# Substitutions in a nanobody designed against a NitT/TauT family ATP-binding protein

The nanobody covers a largely nonpolar surface, formed by helices, strands and loops and bordered by charged side chains, on the ATP-binding protein of a bacterial NitT/TauT family transport system.

Target sequence: MTSSEPIISLKQVSKSFGKAGAASSYVAVDGLDLQIGQGQMLALLGKTGCGKSTIFNMIAGLTEPTSGIVTVDGRNPFREFDSFRGRIAIVFQNDRLLPWRTAIQNVELGLEMLDIPAEKRRATAMQWLTTLGLRGHENDYPHALSGGMRQRVSIARAFATDANILLCDEPFSALDEMTGRALRAEFARLVKQNGKTAVFITHSINEALEIGDRIVVLKRPANIAVDLPLTAATTDVEKEKIRGQIQGVLAA

Starting nanobody: QVQLVESGGGLVQAGGSLRLSCAASGRTFSNLIMGWFRQAPGKEREFVAAIIWTLLLPYYADSVKGRFTISRDNAKNTVYLQMNSLKPEDTAVYYCAAQVELLDLEDPNNVDYWGQGTQVTVSS

Computed backbone of the complex, before any changes:
């Protein structure tokens, strides 16, 4: 019986920082094995400094491992860099919108960099703004948008390039609870409806339990302390047991 | 080892335009996060712009937004800075910069490779 090949694979991955010959080097990731299936929404949790950002950057092709193998969407992102263009999109905690561009012009940005013709990129950007409830605001500059609306534009930008993989760095933590809750639910729905694979870094256990279909908790140096699936069948009682387990690991 | 060589600096009248180029050479340059910093007399180096090619995202300092455009030609291993609507305040030595890993883009201490710099002078 063959299993599905993962869309993201880290095999025996280690990463050390520090100069050769220094008194000591800093080990950020130590022999990590992590495979992420196509269509998974993985929540990545851990204390500050546990290596979450290092793993995130390795998947994005921005930090090469010291040893081990990283494969993303069938490619080594460190050797096949040019063919990797447009295969990952990122959602940041801060929206990072270009303030001199309107909402639709911000959503078009990745398509422009992929040399998509203006007619097609504008149509695609308009579709995503409409999907995210921003019809009528397409010509607004970021200063005229609320924090929630700005993050919706940022999400539209990430979806517009049709990347298979979404990497999210605390994408909801800058929003108030009510706005963040609504946007989390909508984001999770869109990821699933569009068949995307998502990895999102969060410090919020509640967020991970609400929208992740898998929770991974890292310990320092980055290695897996908890790896648990979540499904529609997971009961509230089971979620409370999972919360307690995660809380115990993070308190250690 | 990566070498960065800038060109395109010079003297220009306020309101004018210049295009800076930075040619990169080295075995890892295709994965580099490339950008520009500048240093005016008596000031510290300040971030101008950077591009993270895998993420298709440019980044700009507030002072240059809407006037400067960063781009990259991977076939030529070259990063460009198109500078429009130049002001006397843009007068500085412009340095090509490269980081091997994604860290705070605005912190010059995170830069792994610097070019030699090219002078841009904007007259009133």
């Amino acid at each position: 019986m063959t299993s599905s090949e993962p869309i993201i694979s880290l095999k025996q991955v280690s990463k050390s920082f520090g100069k050769a010959g220094a008194a000591s080097s800093y080990v950020a990731v130590d022999g990590l094995d992590l495979q992420i299936g196509q269509g998974q929404m993985l929540a990545l949790l851990g204390k500050t400094g546990c290596g979450k950002s290092t793993i995130f950057n390795m998947i994005a092709g921005l930090t090469e491992p010291t040893s081990g193998i990283v494969t993303v969407d069938g490619r080594n992102p460190f050797r096949e860099f040019d063919s990797f263009r447009g295969r990952i999109a990122i959602v940041f905690q801060n929206d990072r919108l270009l303030p001199w561009r309107t909402a639709i012009q911000n959503v078009e940005l990745g398509l422009e960099m992929l040399d998509i013709p203006a007619e097609k990129r504008r149509a695609t950007a308009m579709q995503w703004l409409t999907t995210l409830g921003l019809r009528g605001h397409e010509n607004d500059y970021p200063h005229a948008l609320s924090g929630g609306m700005r993050q919706r534009v940022s999400i539209a930008r990430a979806f517009a390039t049709d990347a298979n993989i979404l990497l999210c760095d605390e994408p909801f933590s800058a929003l108030d609870e009510m706005t963040g809750r609504a946007l989390r639910a909508e984001f999770a729905r869109l990821v699933k409806q569009n068949g995307k694979t998502a990895v999102f870094i969060t410090h919020s256990i509640n967020e991970a339990l609400e929208i992740g279909d898998r929770i991974v908790v890292l310990k320092r140096p980055a290695n897996i302390a908890v790896d648990l699936p979540l499904t529609a069948a997971t009961t509230d009682v089971e979620k409370e047991k999972i919360r307690g387990q995660i809380q115990g690991v993070l308190a250690a | 080892q990566v070498q960065l060589v800038e060109s395109g600096g010079g003297l220009v009248q306020a309101g004018g335009s210049l295009r800076l180029s930075c040619a990169a050479s080295g075995r890892t340059f295709s994965n580099l996060i490339m950008g520009w910093f500048r240093q005016a007399p008596g000031k510290e180096r300040e971030f101008v712009a950077a591009i993270i090619w895998t993420l298709l995202l440019p980044y700009y300092a507030d002072s240059v937004k809407g006037r400067f455009t960063i781009s990259r030609d991977n076939a030529k291993n070259t990063v460009y800075l198109q500078m429009n609507s130049l002001k006397p305040e843009d007068t500085a030595v412009y340095y090509c910069a490269a980081q091997v890993e994604l860290l705070d883009l605005e912190d010059p201490n995170n830069v792994d490779y610097w070019g030699q710099g090219t002078q841009v002078t904007v007259s009133s």

All structures and outcomes are computed, and none has been checked by experiment. Numbering is sequential along each chain and follows no antibody scheme. Each mutant is built on and compared with the template, the best design so far.

## Leu32Pro

The predicted interaction of the Leu32Pro mutant is far stronger than that of the starting design. Leu32, in CDR1, has no consistent contact with the target, whereas proline packs against target Leu62 and Phe81. Its ring probably adds nonpolar contact while stiffening the loop. Binder Pro58 also gains a contact with target Met113, although Asn31 loses one with Phe81. This mutant becomes the template.

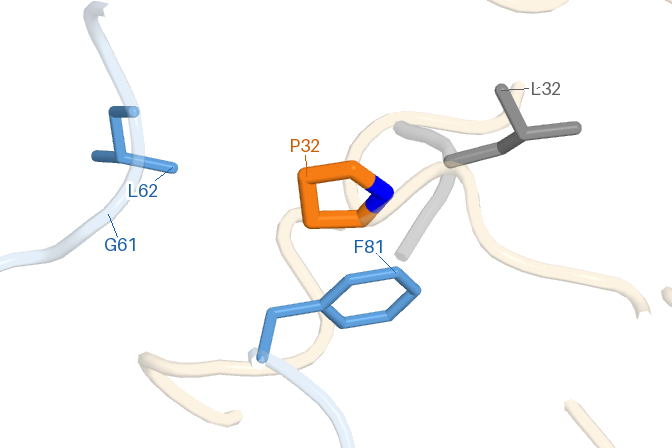
Leu32Pro (old binder overlaid on the new pose) beside target Leu62 and Phe81, with the old side chain gray, the new one orange and target residues blue. Throughout, dashed lines are the polar contacts of just the one model drawn; the discussion ignores those that don't recur across predictions.

## Glu101Leu

According to the prediction, Glu101Leu makes the binder much worse at holding the target. Glu101, in CDR3, forms a salt bridge with target Lys15, though it also lies near the like-charged Glu64. Leucine gives up the bridge and rests against target Phe17, Asn57 and Thr63, while its neighbor Leu102 loses a backbone hydrogen bond to target Leu62. The new packing apparently cannot replace these polar interactions, and Glu101 stays.

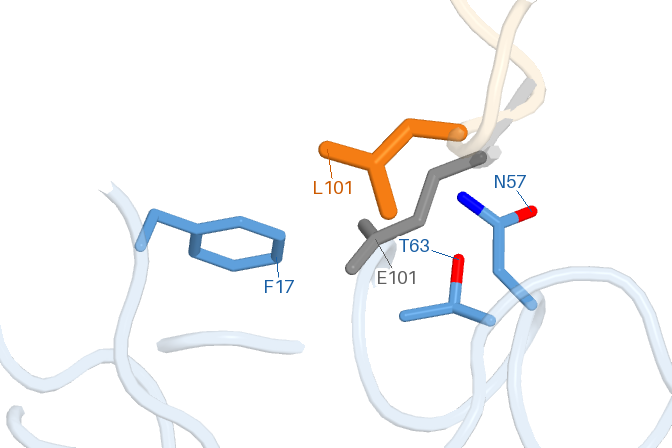
Glu101Leu (old binder overlaid on the new pose) with target Phe17, Asn57 and Thr63.

## Leu102Ser

Leu102Ser is predicted to be about neutral for binding. Leu102, in CDR3, packs against target Leu62 and shares a backbone hydrogen bond with it, whereas serine only grazes that residue. New hydrogen bonds from binder Trp53 to target Arg85 and from binder Asn74 to target Asp82 may offset the loss. The template is unchanged.

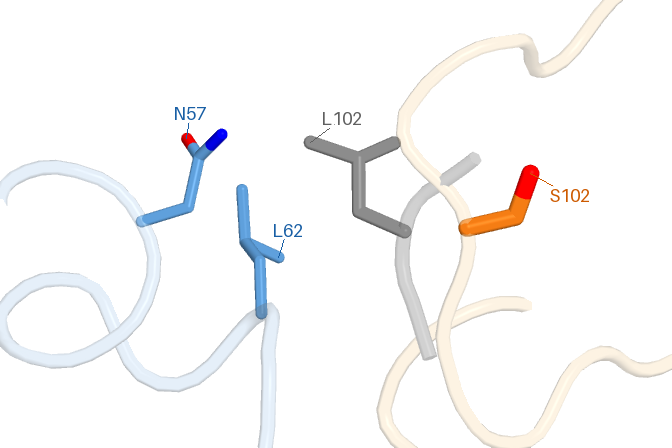
Leu102Ser with target Asn57 and Leu62.

## Tyr59Lys

With Tyr59Lys in place, predicted binding stays roughly level. Tyr59, in CDR2, lies against target Arg96, while lysine finds no lasting partner. The tyrosine contact therefore seems dispensable in this template, but the substitution offers no advantage and is not kept.

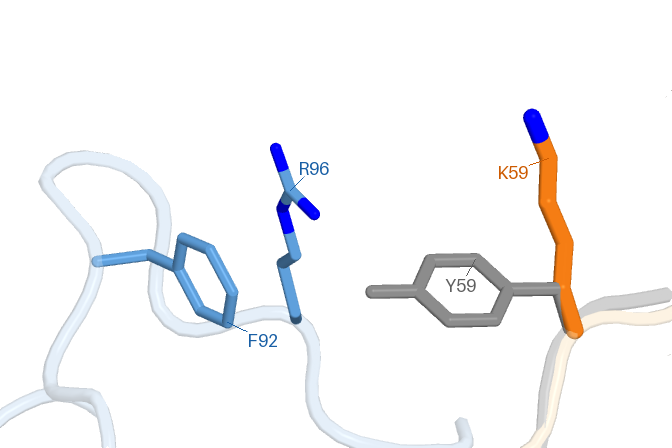
Tyr59Lys with target Phe92 and Arg96.

## Leu102Phe

Leu102Phe is a probable impairment in the model. Phenylalanine preserves both the packing and the backbone hydrogen bond with target Leu62, so its own contacts do not explain the decline. Binder Pro58 loses touch with target Met113, and Glu101 with Phe78, perhaps because the larger ring shifts the pose. Leucine is retained.

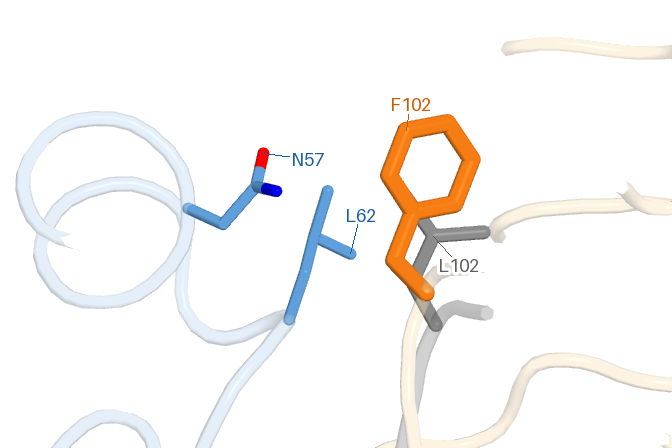
Leu102Phe with target Asn57 and Leu62.

## Leu56Ile

By the model's reckoning, the Leu56Ile mutant is a far weaker binder than the template. Leu56, in CDR2, nestles against target Arg85 and the helical residues Gly110, Met113 and Leu114. The mutant cannot be placed reliably on the target, so its contacts are unknown. Isoleucine branches closer to the backbone, and its rejection suggests a site that is sensitive to shape.

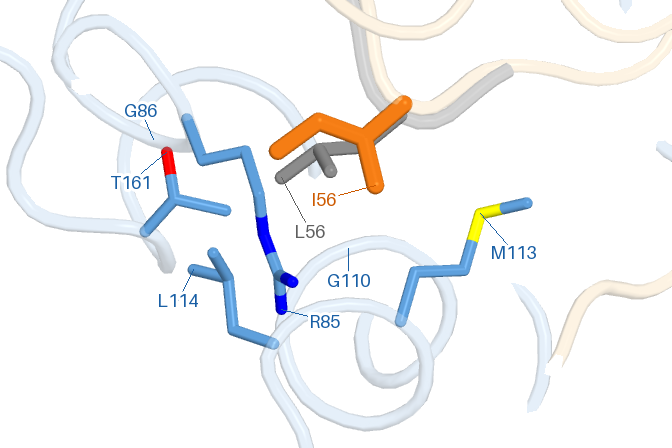
Leu56Ile with target Arg85, Gly110, Met113 and Leu114.

## Tyr59Arg

The modelled interaction of the Tyr59Arg mutant loses much of the template's strength. Where tyrosine packs against target Arg96, the arginine mutant yields no trustworthy arrangement of the complex. Repulsion from Arg96 is conceivable, but lysine is also positive and is tolerated here, so charge alone is not the explanation. Tyr59 remains.

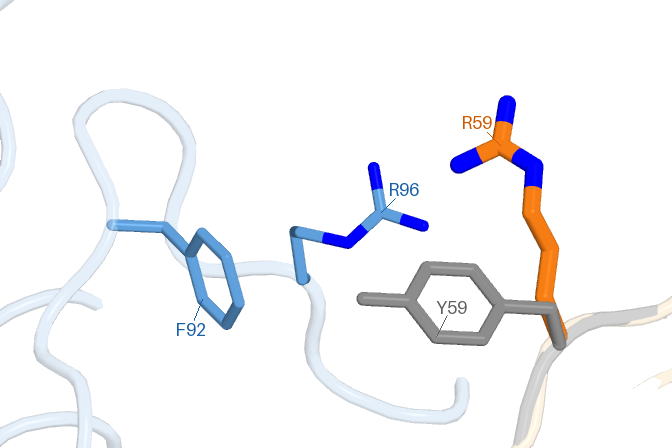
Tyr59Arg, overlaid on the template's pose, with target Phe92 and Arg96.

## Pro58Leu

Pro58Leu is predicted to make the binder much better at holding the target. Both side chains at this CDR2 position pack against the target's helical Leu109 and Met113, and the mutant adds a backbone hydrogen bond with target Arg96. Releasing the proline constraint plausibly lets the loop settle more closely, and binder Leu55 trades target Ile90 for Ala60. The template now carries Pro32 and Leu58.

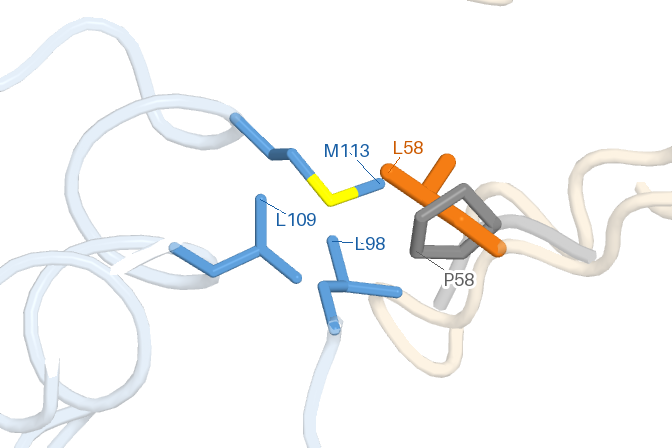
Pro58Leu with target Leu98, Leu109 and Met113.

## Leu55Ile

Leu55Ile is favorable for predicted binding. Leu55, in CDR2, touches target Ala60, Leu62 and Ile88, and isoleucine keeps the latter two. Meanwhile, binder framework residue Arg72 gains a salt bridge with target Asp82, despite approaching the like-charged Arg85. The benefit may thus come from a small repositioning of the binder rather than from extra local packing. Ile55 joins the template.

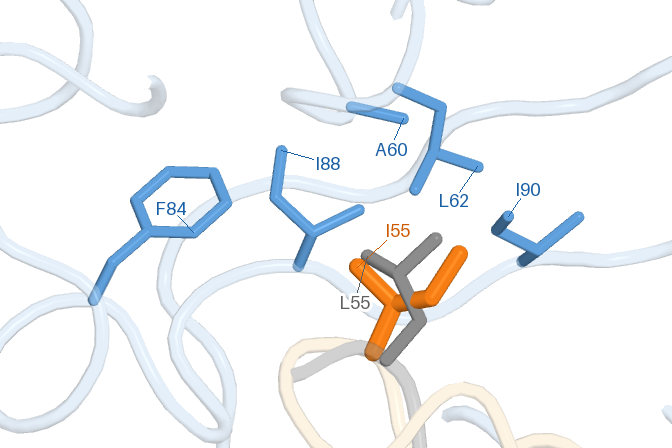
Leu55Ile with target Ala60, Leu62 and Ile88.

## Leu57Ile

With Leu57Ile in place, computed binding holds about steady. Either side chain at this CDR2 position packs against target Phe92, on a strand, and no other contact changes. The aromatic ring appears to accept both shapes, and the template keeps leucine.

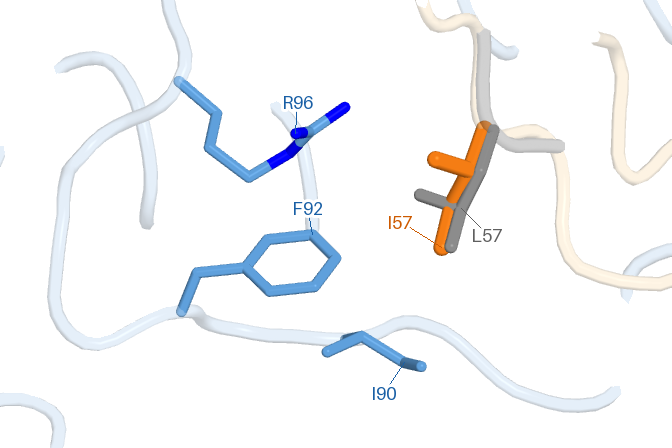
Leu57Ile with target Ile90, Phe92 and Arg96.

## Thr54Asn

The prediction marks Thr54Asn as a probable setback. Thr54, in CDR2, packs against target Phe81 and forms a backbone hydrogen bond with Gly86. Asparagine still touches Phe81 but bonds instead to the backbone of target Ala60, and the salt bridge from binder Arg72 to target Asp82 disappears. Threonine, which is retained, probably holds the loop in a better position.

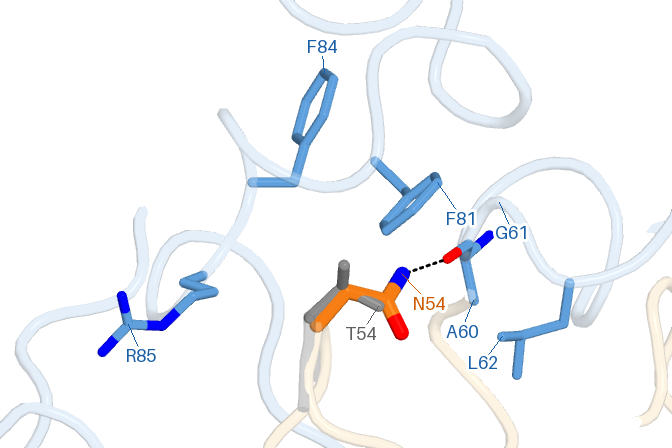
Thr54Asn with target Ala60, Phe81 and Arg85.

## Leu56Trp

The model rates the Leu56Trp mutant a far weaker binder than the template. Leucine here contacts target Gly86, Gly110, Met113, Leu114 and Thr161. Tryptophan keeps Gly110 and Met113 but exchanges the rest for Ala89, Leu109 and Arg157, while binder Thr54 loses its backbone bond to target Gly86. The bulky ring probably displaces the loop. As with isoleucine, the site seems to need leucine's shape, and Leu56 stays.

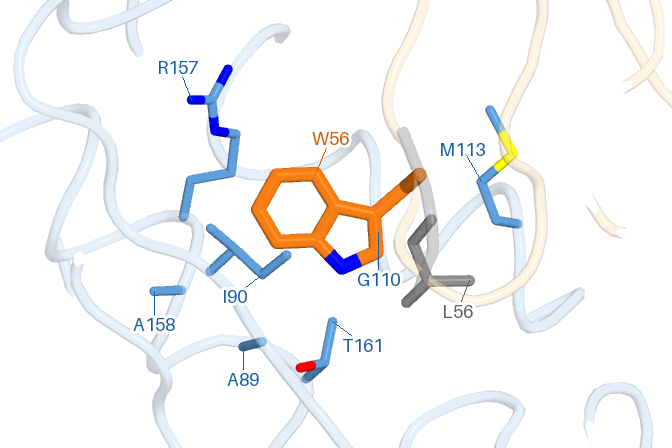
Leu56Trp with target Ala89, Gly110, Met113 and Arg157.

## Leu102Gln

The predicted interaction of the Leu102Gln mutant is far weaker than the template's. Glutamine keeps leucine's packing and backbone bond with target Leu62, although binder Arg72 loses its salt bridge to target Asp82. The local contacts do not account for so large a drop, nor does polarity alone, since serine is tolerated in an earlier template. The substitution is dropped.

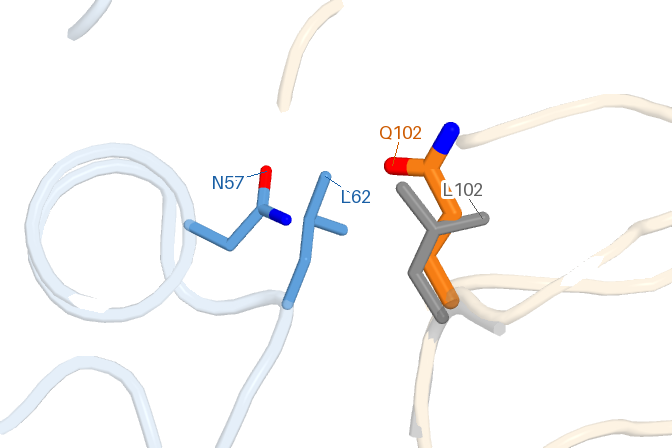
Leu102Gln with target Asn57 and Leu62.

## Glu101Trp

According to the prediction, Glu101Trp leaves the binder worse at holding the target. Tryptophan packs against target Leu62, Glu64 and Phe78 but forfeits the salt bridge to Lys15, and the bridge from binder Arg72 to target Asp82 is also lost. Both nonpolar replacements of Glu101 fare worse, which suggests that its charge matters. Glutamate is retained.

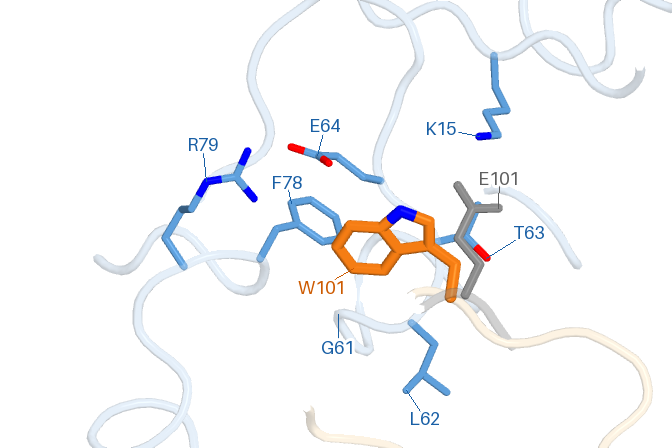
Glu101Trp with target Lys15, Leu62, Glu64 and Phe78.

## The final design

The best design combines Leu32Pro, Pro58Leu and Leu55Ile. Its interface is modelled with confidence, and it is predicted to bind far better than the starting nanobody.

Final sequence: QVQLVESGGGLVQAGGSLRLSCAASGRTFSNPIMGWFRQAPGKEREFVAAIIWTILLLYYADSVKGRFTISRDNAKNTVYLQMNSLKPEDTAVYYCAAQVELLDLEDPNNVDYWGQGTQVTVSS

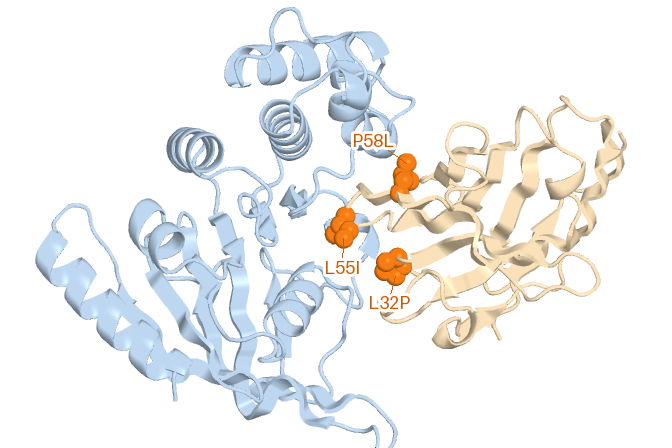
The final complex, with the target pale blue, the binder pale orange and the side chains that differ from the start as orange spheres.

## What the predictions favor

The predictions favor a nonpolar CDR2 at the center of the interface, with Ile55 against target Leu62 and Ile88, Leu56 and Leu58 against the helix bearing Met113, and leucine or isoleucine at 57 against Phe92. Binder Pro32 and Thr54 cover target Phe81, with Thr54 also bonding to the Gly86 backbone. Around this core, the preferred designs pair binder Glu101 with target Lys15 and binder Arg72 with target Asp82, although Arg72 itself is never varied.

Binder positions 59 and 102 tolerate lysine and serine, respectively, but gain nothing over tyrosine and leucine. The predictions argue against isoleucine or tryptophan at 56, asparagine at 54, proline at 58, arginine at 59, phenylalanine or glutamine at 102, and trading the charge at 101 for nonpolar bulk.